A surface that mixes hydrophobic side chains with many carboxylates poses a double problem: a binder must cover nonpolar area while accommodating charged groups that are costly to strip of water. The site considered here, on a DUF6985 domain-containing protein from Bacilli, is such a surface. The starting design is a 94-residue minibinder that meets it with two helices.

Target sequence: MKKSRSETIRIEDFEMDGDLLEGEILLDEWNAFFNCESSICLSILLEEDTILEELLPEHLNGYNYILHNQTKMLHAILNELLKQYPKMQLQYGYDEEEKKEYMPDVSHIRNFSSLLSPLTMYILDVSKDGSPYFGCIFSCKWDDEHAFGAMLYKDRVVEIGGADTAFLSWIAQNDLDKCIQYENTNQKGWDEK

Starting binder sequence: MTEEELKEFFEENKDDLYRLAARLRRRYNITSVSLSSSDDDYPLRVGINSDGKPSSVIIHMLPDSLEVEFDSDESRKVGKLFVLYIKLLYRLRR

Here is the predicted structure of the unmutated complex.
């Protein structure tokens, strides 16, 4: 099956900064959700001592996945946030006036559109089956120091937390290792009988 | 950013940098963390024990740049994580 693309990124669209490629990504579906019209930062994490003349296949796979699965990714993040949000409200401990302003009750993911703003997308240096892990950072009304971050593989949320959750590659590596162990355990279970 | 903006950034965010170091400690065996200031440079120095060998990275926060000195692959990787976090903190200042 062939897939037609309307736009292709190239390494020249990025600025090299140490072990990072820094660029932008325009997410029209996220913009519609948050009522904004701007690109967000896109940072591609490189392995140490990497010298690139072209983007790697996993970089292109990641960029294209994000572009074509924007709503799936956003809904996955927001549904996980919705699930954890009441516990987070208790942890932040705002009084009743502050809560109404900074961390009001939320009953549907749509309600987050006024509480979050997307800032940065990361394509991480950990991949599974040619597809990289992603990190997403949002500014949020309830925590201007630590923001809100999510780690994803495709449209599956691995972890949410503060902004550092979005770029700590060991979170992605641990998830990958668990996937490998699950596969080995299922195989080993059969063999041990 | 200006020298005054960098000084303000340093004073407002140094605890967050120590907090990231604490979160990384188990994974990377961080043995020391220090922040200092000298004129217009705010170096963050991170010491690491990698398989029994000491290693270090220095991240220089300067008005016009973010410069990294490392002496191993492990310290370079740790430095990259701090660079990402510092750049994020810059963006959050608006």
């Amino acid at each position: 099956m062939k897939k037609s693309r309307s736009e292709t990124i190239r390494i020249e669209d990025f600025e090299m900064d140490g072990d990072l490629l820094e660029g932008e990504i325009l997410l029209d579906e996220w913009n519609a959700f948050f009522n904004c019209e701007s690109s967000i930062c896109l940072s591609i994490l490189l392995e140490e001592d990497t010298i690139l003349e072209e983007l790697l296949p996993e970089h292109l796979n990641g960029y294209n996945y994000i572009l074509h699965n924007q709503t799936k990714m956003l809904h996955a993040i927001l549904n996980e946030l919705l699930k954890q949000y009441p516990k987070m409200q208790l942890q932040y401990g705002y009084d009743e006036e502050e809560k109404k302003e900074y961390m009001p009750d939320v009953s549907h993911i749509r309600n987050f559109s006024s509480l979050l703003s997307p800032l940065t997308m990361y394509i991480l240096d950990v991949s599974k089956d040619g597809s990289p892990y992603f990190g997403c950072i949002f500014s949020c009304k309830w925590d201007d120091e630590h923001a809100f971050g999510a780690m994803l593989y495709k449209d599956r949320v691995v972890e949410i937390g503060g902004a550092d959750t979005a770029f700590l590659s060991w979170i992605a590596q641990n998830d990958l290792d668990k996937c490998i162990q699950y596969e080995n355990t299922n195989q080993k279970g059969w063999d041990e009988k | 950013m200006t020298e005054e903006e960098l000084k303000e950034f340093f004073e407002e965010n140094k605890d967050d940098l120590y907090r990231l170091a604490a979160r990384l400690r188990r994974r990377y065996n961080i043995t020391s963390v220090s922040l200092s200031s000298s004129d217009d440079d705010y170096p963050l120095r991170v010491g690491i024990n990698s398989d029994g060998k000491p290693s270090s990275v220095i991240i220089h926060m300067l008005p016009d740049s973010l410069e990294v000195e490392f002496d191993s692959d492990e310290s370079r990787k740790v430095g990259k994580l701090f660079v990402l976090y510092i750049k994020l903190l810059y963006r959050l200042r608006r």

All structures and all shifts in binding described here come from computation, not experiment. Every replacement is made in the binder, and each candidate is compared with the parent sequence, meaning the best design up to that point.

## Candidate 1: Arg19Glu

Predicted affinity rises with Arg19Glu, in the first helix. Both the original arginine and the new glutamate hydrogen-bond to target His146, but the glutamate also places a negative charge near target Glu145, which would ordinarily be unfavorable. Elsewhere, binder Lys87 comes to rest against target Leu20. The local contacts do not readily explain the gain. Glu19 joins the parent sequence.

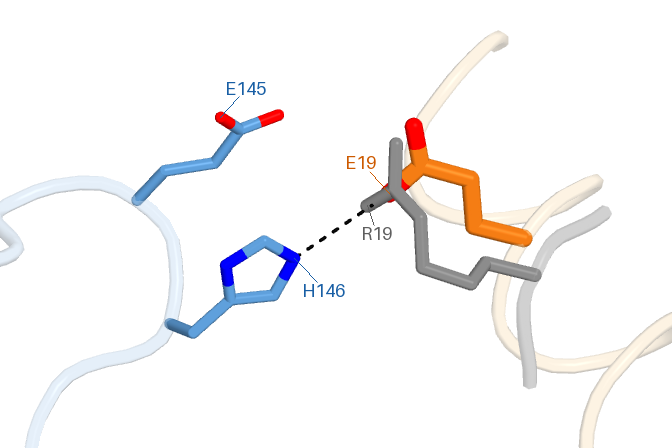
Arg19Glu, with the old side chain in gray, the new one in orange, and target Glu145 and His146 in blue. In every panel, a dashed line is a polar contact in that particular model; the text counts only contacts that most of the models share.

## Candidate 2: Leu20Phe/Leu81Asp

The double replacement Leu20Phe/Leu81Asp produces a large rise in predicted affinity. In the first helix, binder Leu20 only grazes target Asp164, whereas phenylalanine lies against both Asp164 and Leu168. In the second helix, Asp81 keeps the leucine's contact with target Leu168 and adds a hydrogen bond to target Trp170. Among other shifts, binder Arg26 reaches target Glu159 and Trp170, while binder Arg76 loses its salt bridge to target Asp19.

The larger ring may fill space that leucine leaves open, and a carboxylate is a natural partner for the NH of a tryptophan ring. Neither replacement is tested alone, so the credit cannot be divided. Both are carried forward.

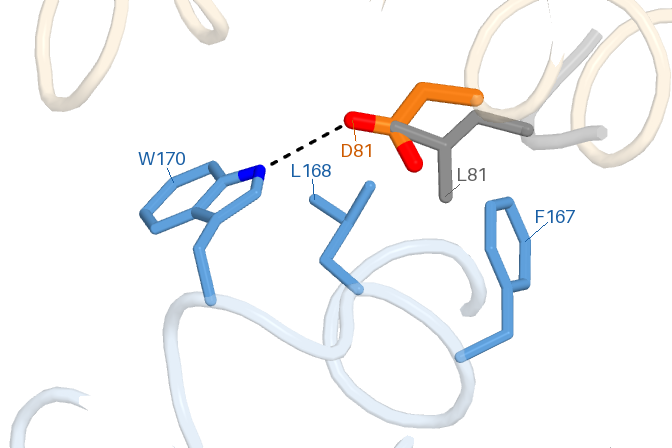
Leu81Asp beside target Phe167, Leu168 and Trp170.

## Candidate 3: Leu88Phe

Leu88Phe, in the second helix, raises predicted affinity. The leucine touches target Ile137 and Ala163; phenylalanine retains these and extends to target Leu119 and Ala147. All are nonpolar, so the ring probably helps by covering this hydrophobic patch more completely.

The surrounding interface also adjusts. Binder Arg76 recovers its salt bridge to target Asp19, while binder Phe20 and Leu24 leave target Leu168 and binder Arg26 separates from target Glu159. Phe88 is added to the parent sequence.

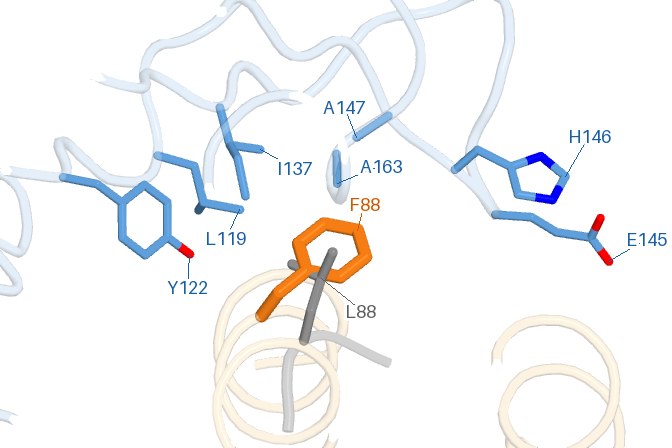
Leu88Phe among target Leu119, Tyr122, Ile137, Glu145, His146, Ala147 and Ala163.

## Candidate 4: Asp73Ser

With Asp73Ser, predicted affinity is essentially unchanged. The aspartate, in the second helix, has no persistent partner on the target. Serine gains a hydrogen bond to target Glu48, but binder Arg76 and Lys77 lose their packing against target Asp49 and Glu48, respectively. These changes may offset one another, and the parent sequence keeps Asp73.

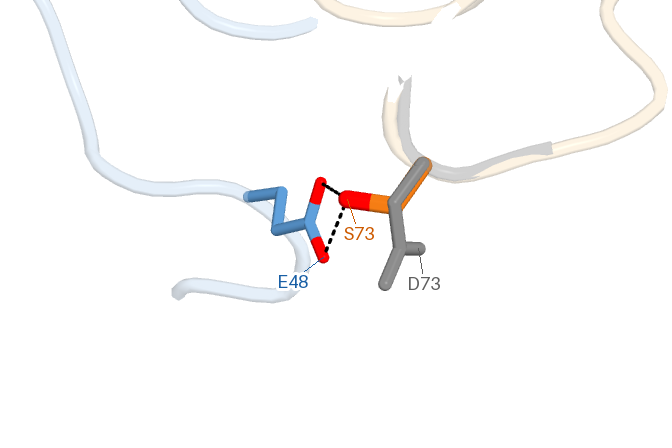
Asp73Ser next to target Glu48.

## Candidate 5: Lys80Arg

Lys80Arg leaves predicted affinity about level. This second-helix lysine lies against target Asp19 and Leu45, hydrogen-bonds to the backbone of Leu46 and forms a salt bridge with Asp125. Arginine preserves all of this, adding contact with target Leu20 and a hydrogen bond to target Ser169. Either long, cationic side chain appears to satisfy the position, and the extra contacts bring no evident benefit. Lys80 stays.

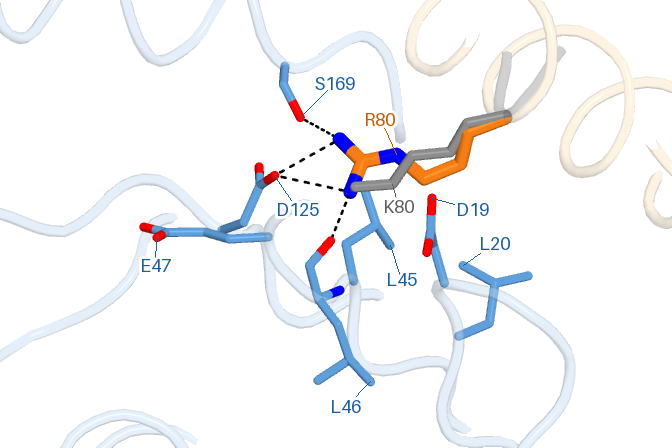
Lys80Arg with target Asp19, Leu20, Leu45, Leu46, Glu47, Asp125 and Ser169.

## Candidate 6: Ser56Thr/Leu84Asn

Predicted affinity holds steady for Ser56Thr/Leu84Asn. Binder position 56, in the third strand, makes no lasting contact with the target as either residue. Leu84, in the second helix, sits among target Leu20, Leu45, Tyr122 and Phe167, and asparagine keeps only Leu20 and Phe167. Meanwhile, binder Leu24 and Tyr28 settle against target Trp170. A polar amide in such nonpolar surroundings might be expected to carry a cost, but none shows in this pair. Neither replacement is adopted.

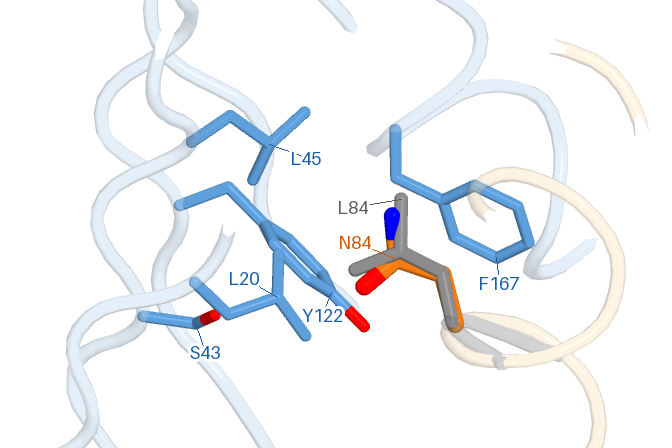
Leu84Asn facing target Leu20, Ser43, Leu45, Tyr122 and Phe167.

## Candidate 7: Leu84Tyr

Leu84Tyr lowers predicted affinity. Tyrosine maintains the leucine's contacts with target Leu20, Leu45 and Phe167 and hydrogen-bonds to the backbone of target Asp19, but loses target Tyr122. Binder Arg76 gives up its salt bridge to target Asp19, and the first helix rearranges its contacts, with Phe20 moving from target Phe167 to Leu168. One plausible reading is that the ring is too bulky to fit without disturbing how the binder sits. Leu84 is retained.

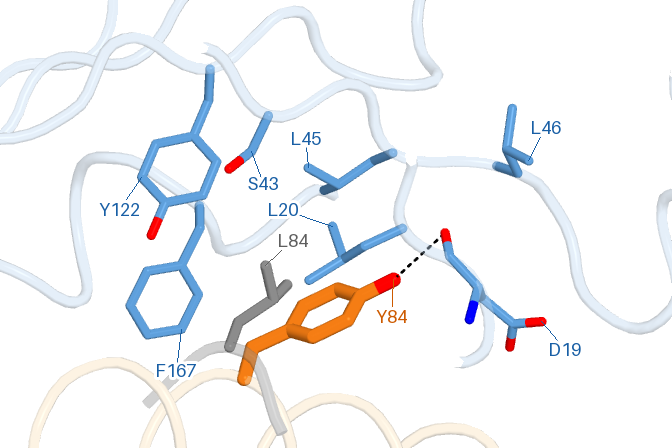
Leu84Tyr with target Asp19, Leu20, Ser43, Leu45, Leu46, Tyr122 and Phe167.

## Candidate 8: Asp16Ser

Asp16Ser makes no appreciable difference to predicted affinity. The aspartate, in the first helix, lies near the like charge of target Glu145, which serine only brushes. Binder Arg93 also loses its hydrogen bond to the backbone of target Asp144. Either the repulsion is mild, or relieving it is balanced by that loss. The replacement is set aside.

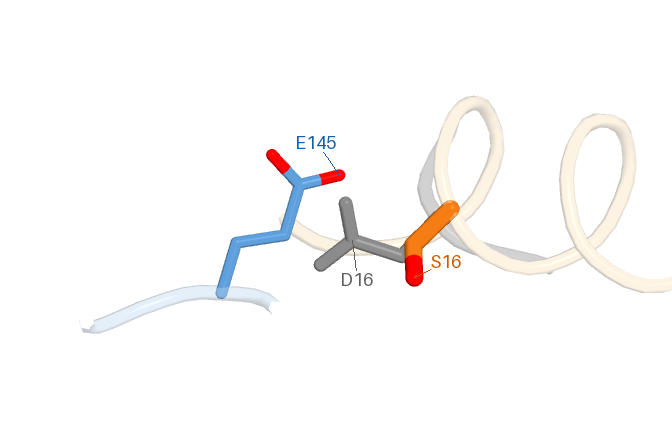
Asp16Ser near target Glu145.

## Candidate 9: Arg76Asn/Arg93Lys

When Arg76Asn/Arg93Lys is introduced into the second helix, predicted affinity falls. Arg76 forms salt bridges with target Asp19 and Asp49 and lies along Glu48, whereas the short, neutral asparagine scarcely reaches Glu48. Lys93 fails to keep the arginine's hydrogen bond to the backbone of target Asp144 and finds no other stable partner. Either loss could contribute, and both arginines remain in the parent sequence.

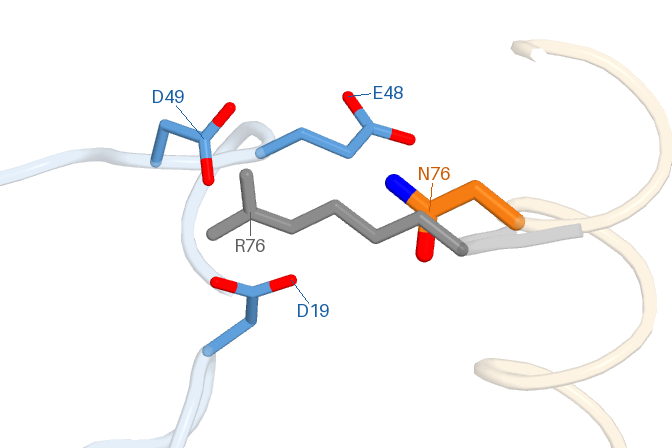
Arg76Asn opposite target Asp19, Glu48 and Asp49.

## Candidate 10: Arg93Tyr

The single replacement Arg93Tyr reduces predicted affinity. The hydrogen bond to the backbone of target Asp144 disappears, and tyrosine makes no sustained contact in its place. Packing is also lost between binder Phe20, Arg76 and Leu92 and target Phe167, Asp49 and Leu119, respectively. Arg93 may therefore help secure this end of the helix, an inference that also fits the preceding candidate. It is kept.

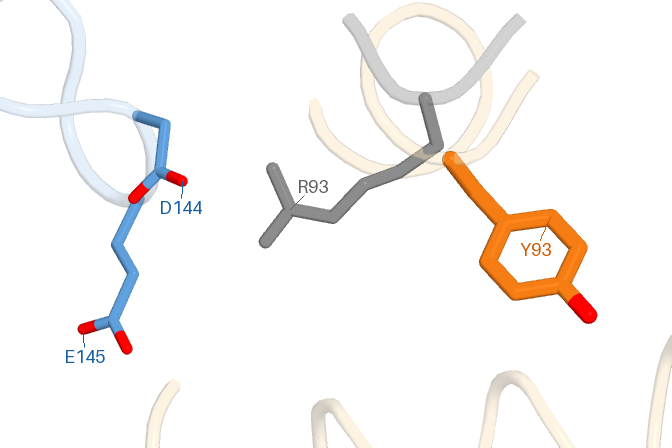
Arg93Tyr alongside target Asp144 and Glu145.

## Candidate 11: Pro54Asp

Predicted affinity stays much the same after Pro54Asp. Neither proline nor aspartate at this third-strand position engages the target consistently, which probably explains why so different a side chain has so little effect. The parent sequence is unaltered.

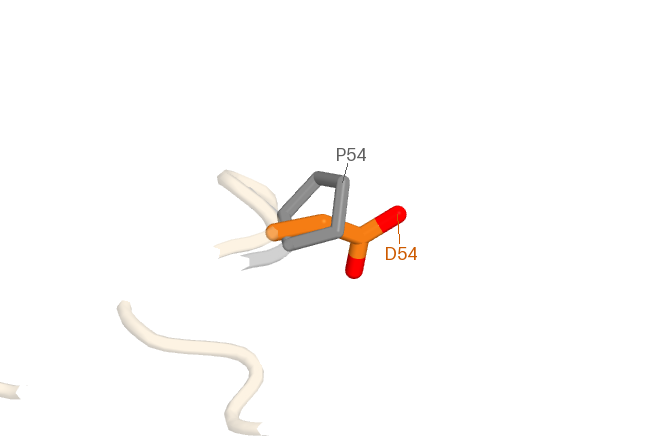
Pro54Asp, with no target residue close enough to be drawn.

## Candidate 12: Lys87Arg

Lys87Arg brings a fall in predicted affinity. The lysine, in the second helix, forms a salt bridge with target Asp17 and rests against target Leu20 and Glu22. Arginine pairs with both Asp17 and Glu22 but leaves Leu20, and binder Phe88, Arg91 and Leu92 all lose contact with target Leu119. The broader guanidinium group may gain its extra charge pairing at the expense of nearby hydrophobic packing. Lys87 remains.

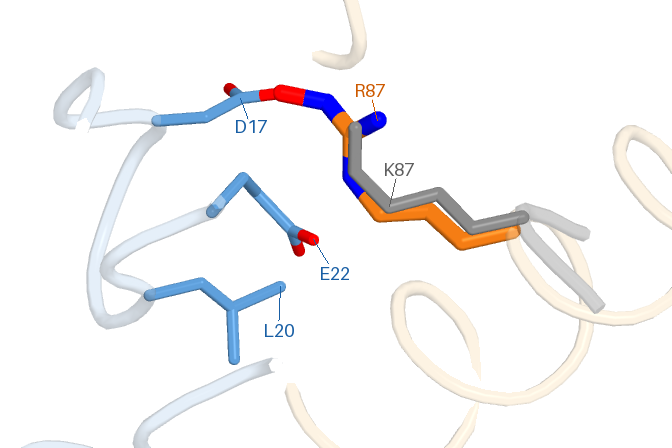
Lys87Arg with target Asp17, Leu20 and Glu22.

## Candidate 13: Leu84Asn

On its own, Leu84Asn leaves predicted affinity roughly where it is. As in candidate 6, asparagine holds target Leu20 and Phe167 while releasing Leu45 and Tyr122, this time with no new contacts elsewhere. Tolerance of asparagine thus does not depend on Ser56Thr. Taken with the tyrosine result, this suggests that modest size matters more here than hydrophobicity. The leucine stays in place.

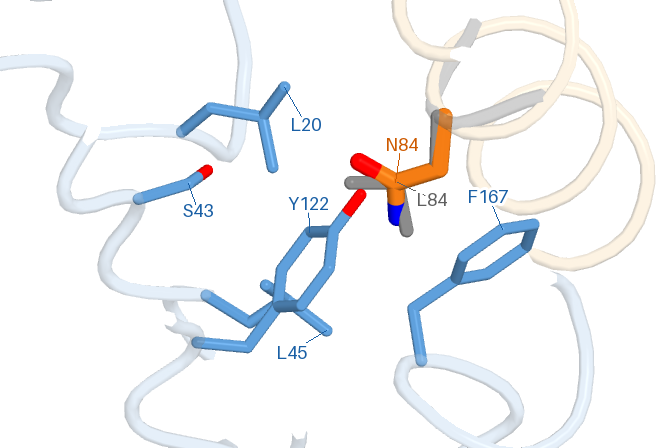
Leu84Asn amid target Leu20, Ser43, Leu45, Tyr122 and Phe167.

## Candidate 14: Leu89Phe

With Leu89Phe, predicted affinity drops. This second-helix leucine has no regular contact with the target, while phenylalanine reaches target Glu145. Binder Phe20 and Leu24 gain contact with target Leu168, and binder Arg23 lies closer against target Asp164. However, binder Phe20, Lys77 and Lys80 lose their packing with target Phe167, Glu48 and Leu45, respectively. The added bulk may shift the binder into a less favorable seating, and the replacement is not taken forward.

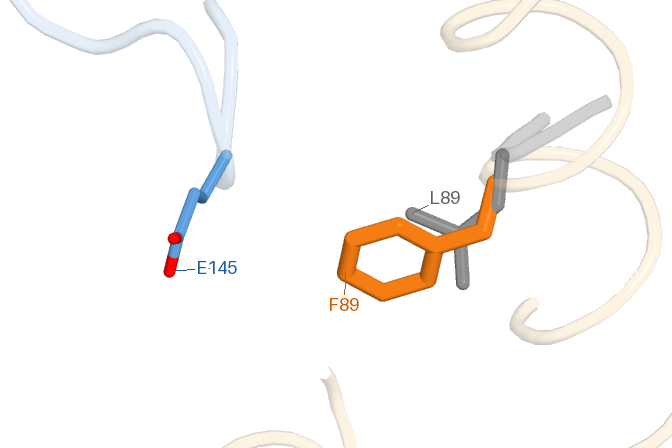
Leu89Phe beside target Glu145.

## Candidate 15: Lys87Ile

Lys87Ile causes predicted affinity to fall. Isoleucine cannot form the lysine's salt bridge with target Asp17 and makes only glancing contact with target Leu20 and Glu22. Binder Arg76 also loses its packing against target Asp49. Since arginine likewise does worse than lysine, the position seems to need both a positive charge and a slender, flexible chain. The parent sequence keeps Lys87.

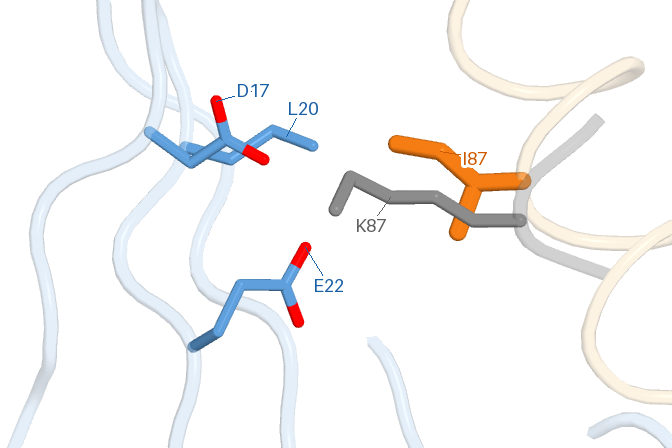
Lys87Ile facing target Asp17, Leu20 and Glu22.

## Candidate 16: Arg23Asn/Arg26Trp

Arg23Asn/Arg26Trp has little net effect on predicted affinity. In the first helix, Arg23 forms a salt bridge with target Asp164 and Arg26 lies against target Trp170. Neither new residue maintains a target contact, although binder Leu24 regains target Leu168. The arginines' contacts may contribute little, or the new packing may compensate for them. The pair is not adopted.

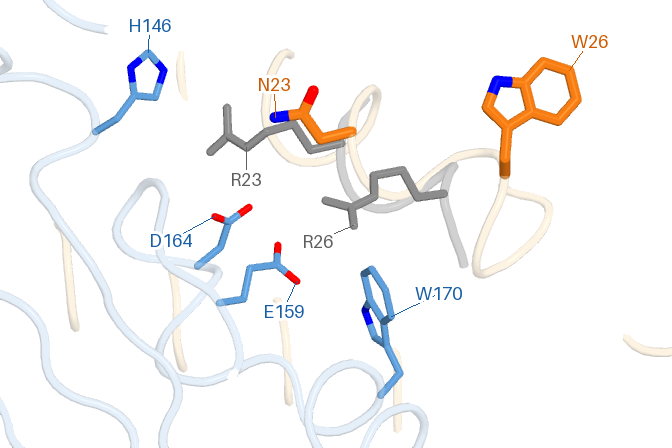
Arg23Asn/Arg26Trp with target His146, Glu159, Asp164 and Trp170.

## The resulting design and what the predictions favor

The best design is candidate 3, which carries Arg19Glu/Leu20Phe/Leu81Asp/Leu88Phe. Its predicted affinity is far above that of the starting design, and its interface is modelled with confidence.

Final binder sequence: MTEEELKEFFEENKDDLYEFAARLRRRYNITSVSLSSSDDDYPLRVGINSDGKPSSVIIHMLPDSLEVEFDSDESRKVGKDFVLYIKFLYRLRR

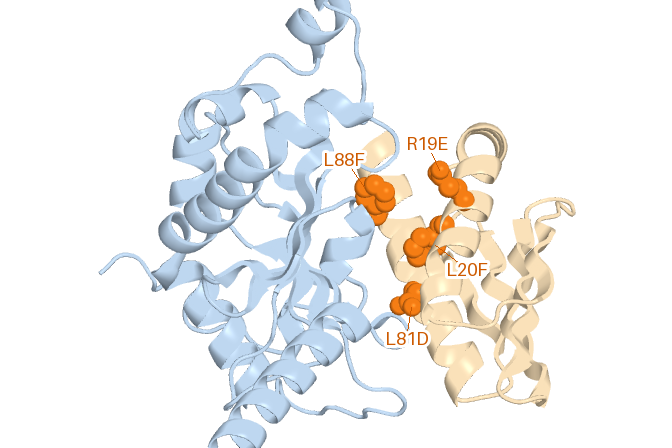
The whole final complex, with the target in pale blue, the binder in pale orange, and side chains that differ from the start as orange spheres.

The predictions favor a second helix that combines hydrophobic packing with long, cationic side chains directed at the target's acidic residues. Phenylalanine is preferred to leucine at binder position 88, over target Leu119, Ile137, Ala147 and Ala163. Binder Phe20 and Asp81 are favored as a pair, near target Asp164, Phe167 and Leu168. Glutamate is preferred to arginine at binder position 19, for reasons the contacts leave unclear.

Among the binder's cationic positions, 87 does best as lysine, paired with target Asp17, while 80 accepts lysine or arginine opposite target Asp125. Arginine is favored at 93, where it reaches the target backbone. It is also the prudent choice at 76, between target Asp19 and Asp49, although its contribution there is not isolated.

Binder position 84 accepts leucine or asparagine, but the predictions advise against tyrosine there, as they do against phenylalanine at 89, tyrosine at 93, and arginine or isoleucine at 87. An added hydrogen bond or salt bridge is no guarantee of higher predicted affinity on this surface, so each new contact is best judged together with the packing it displaces.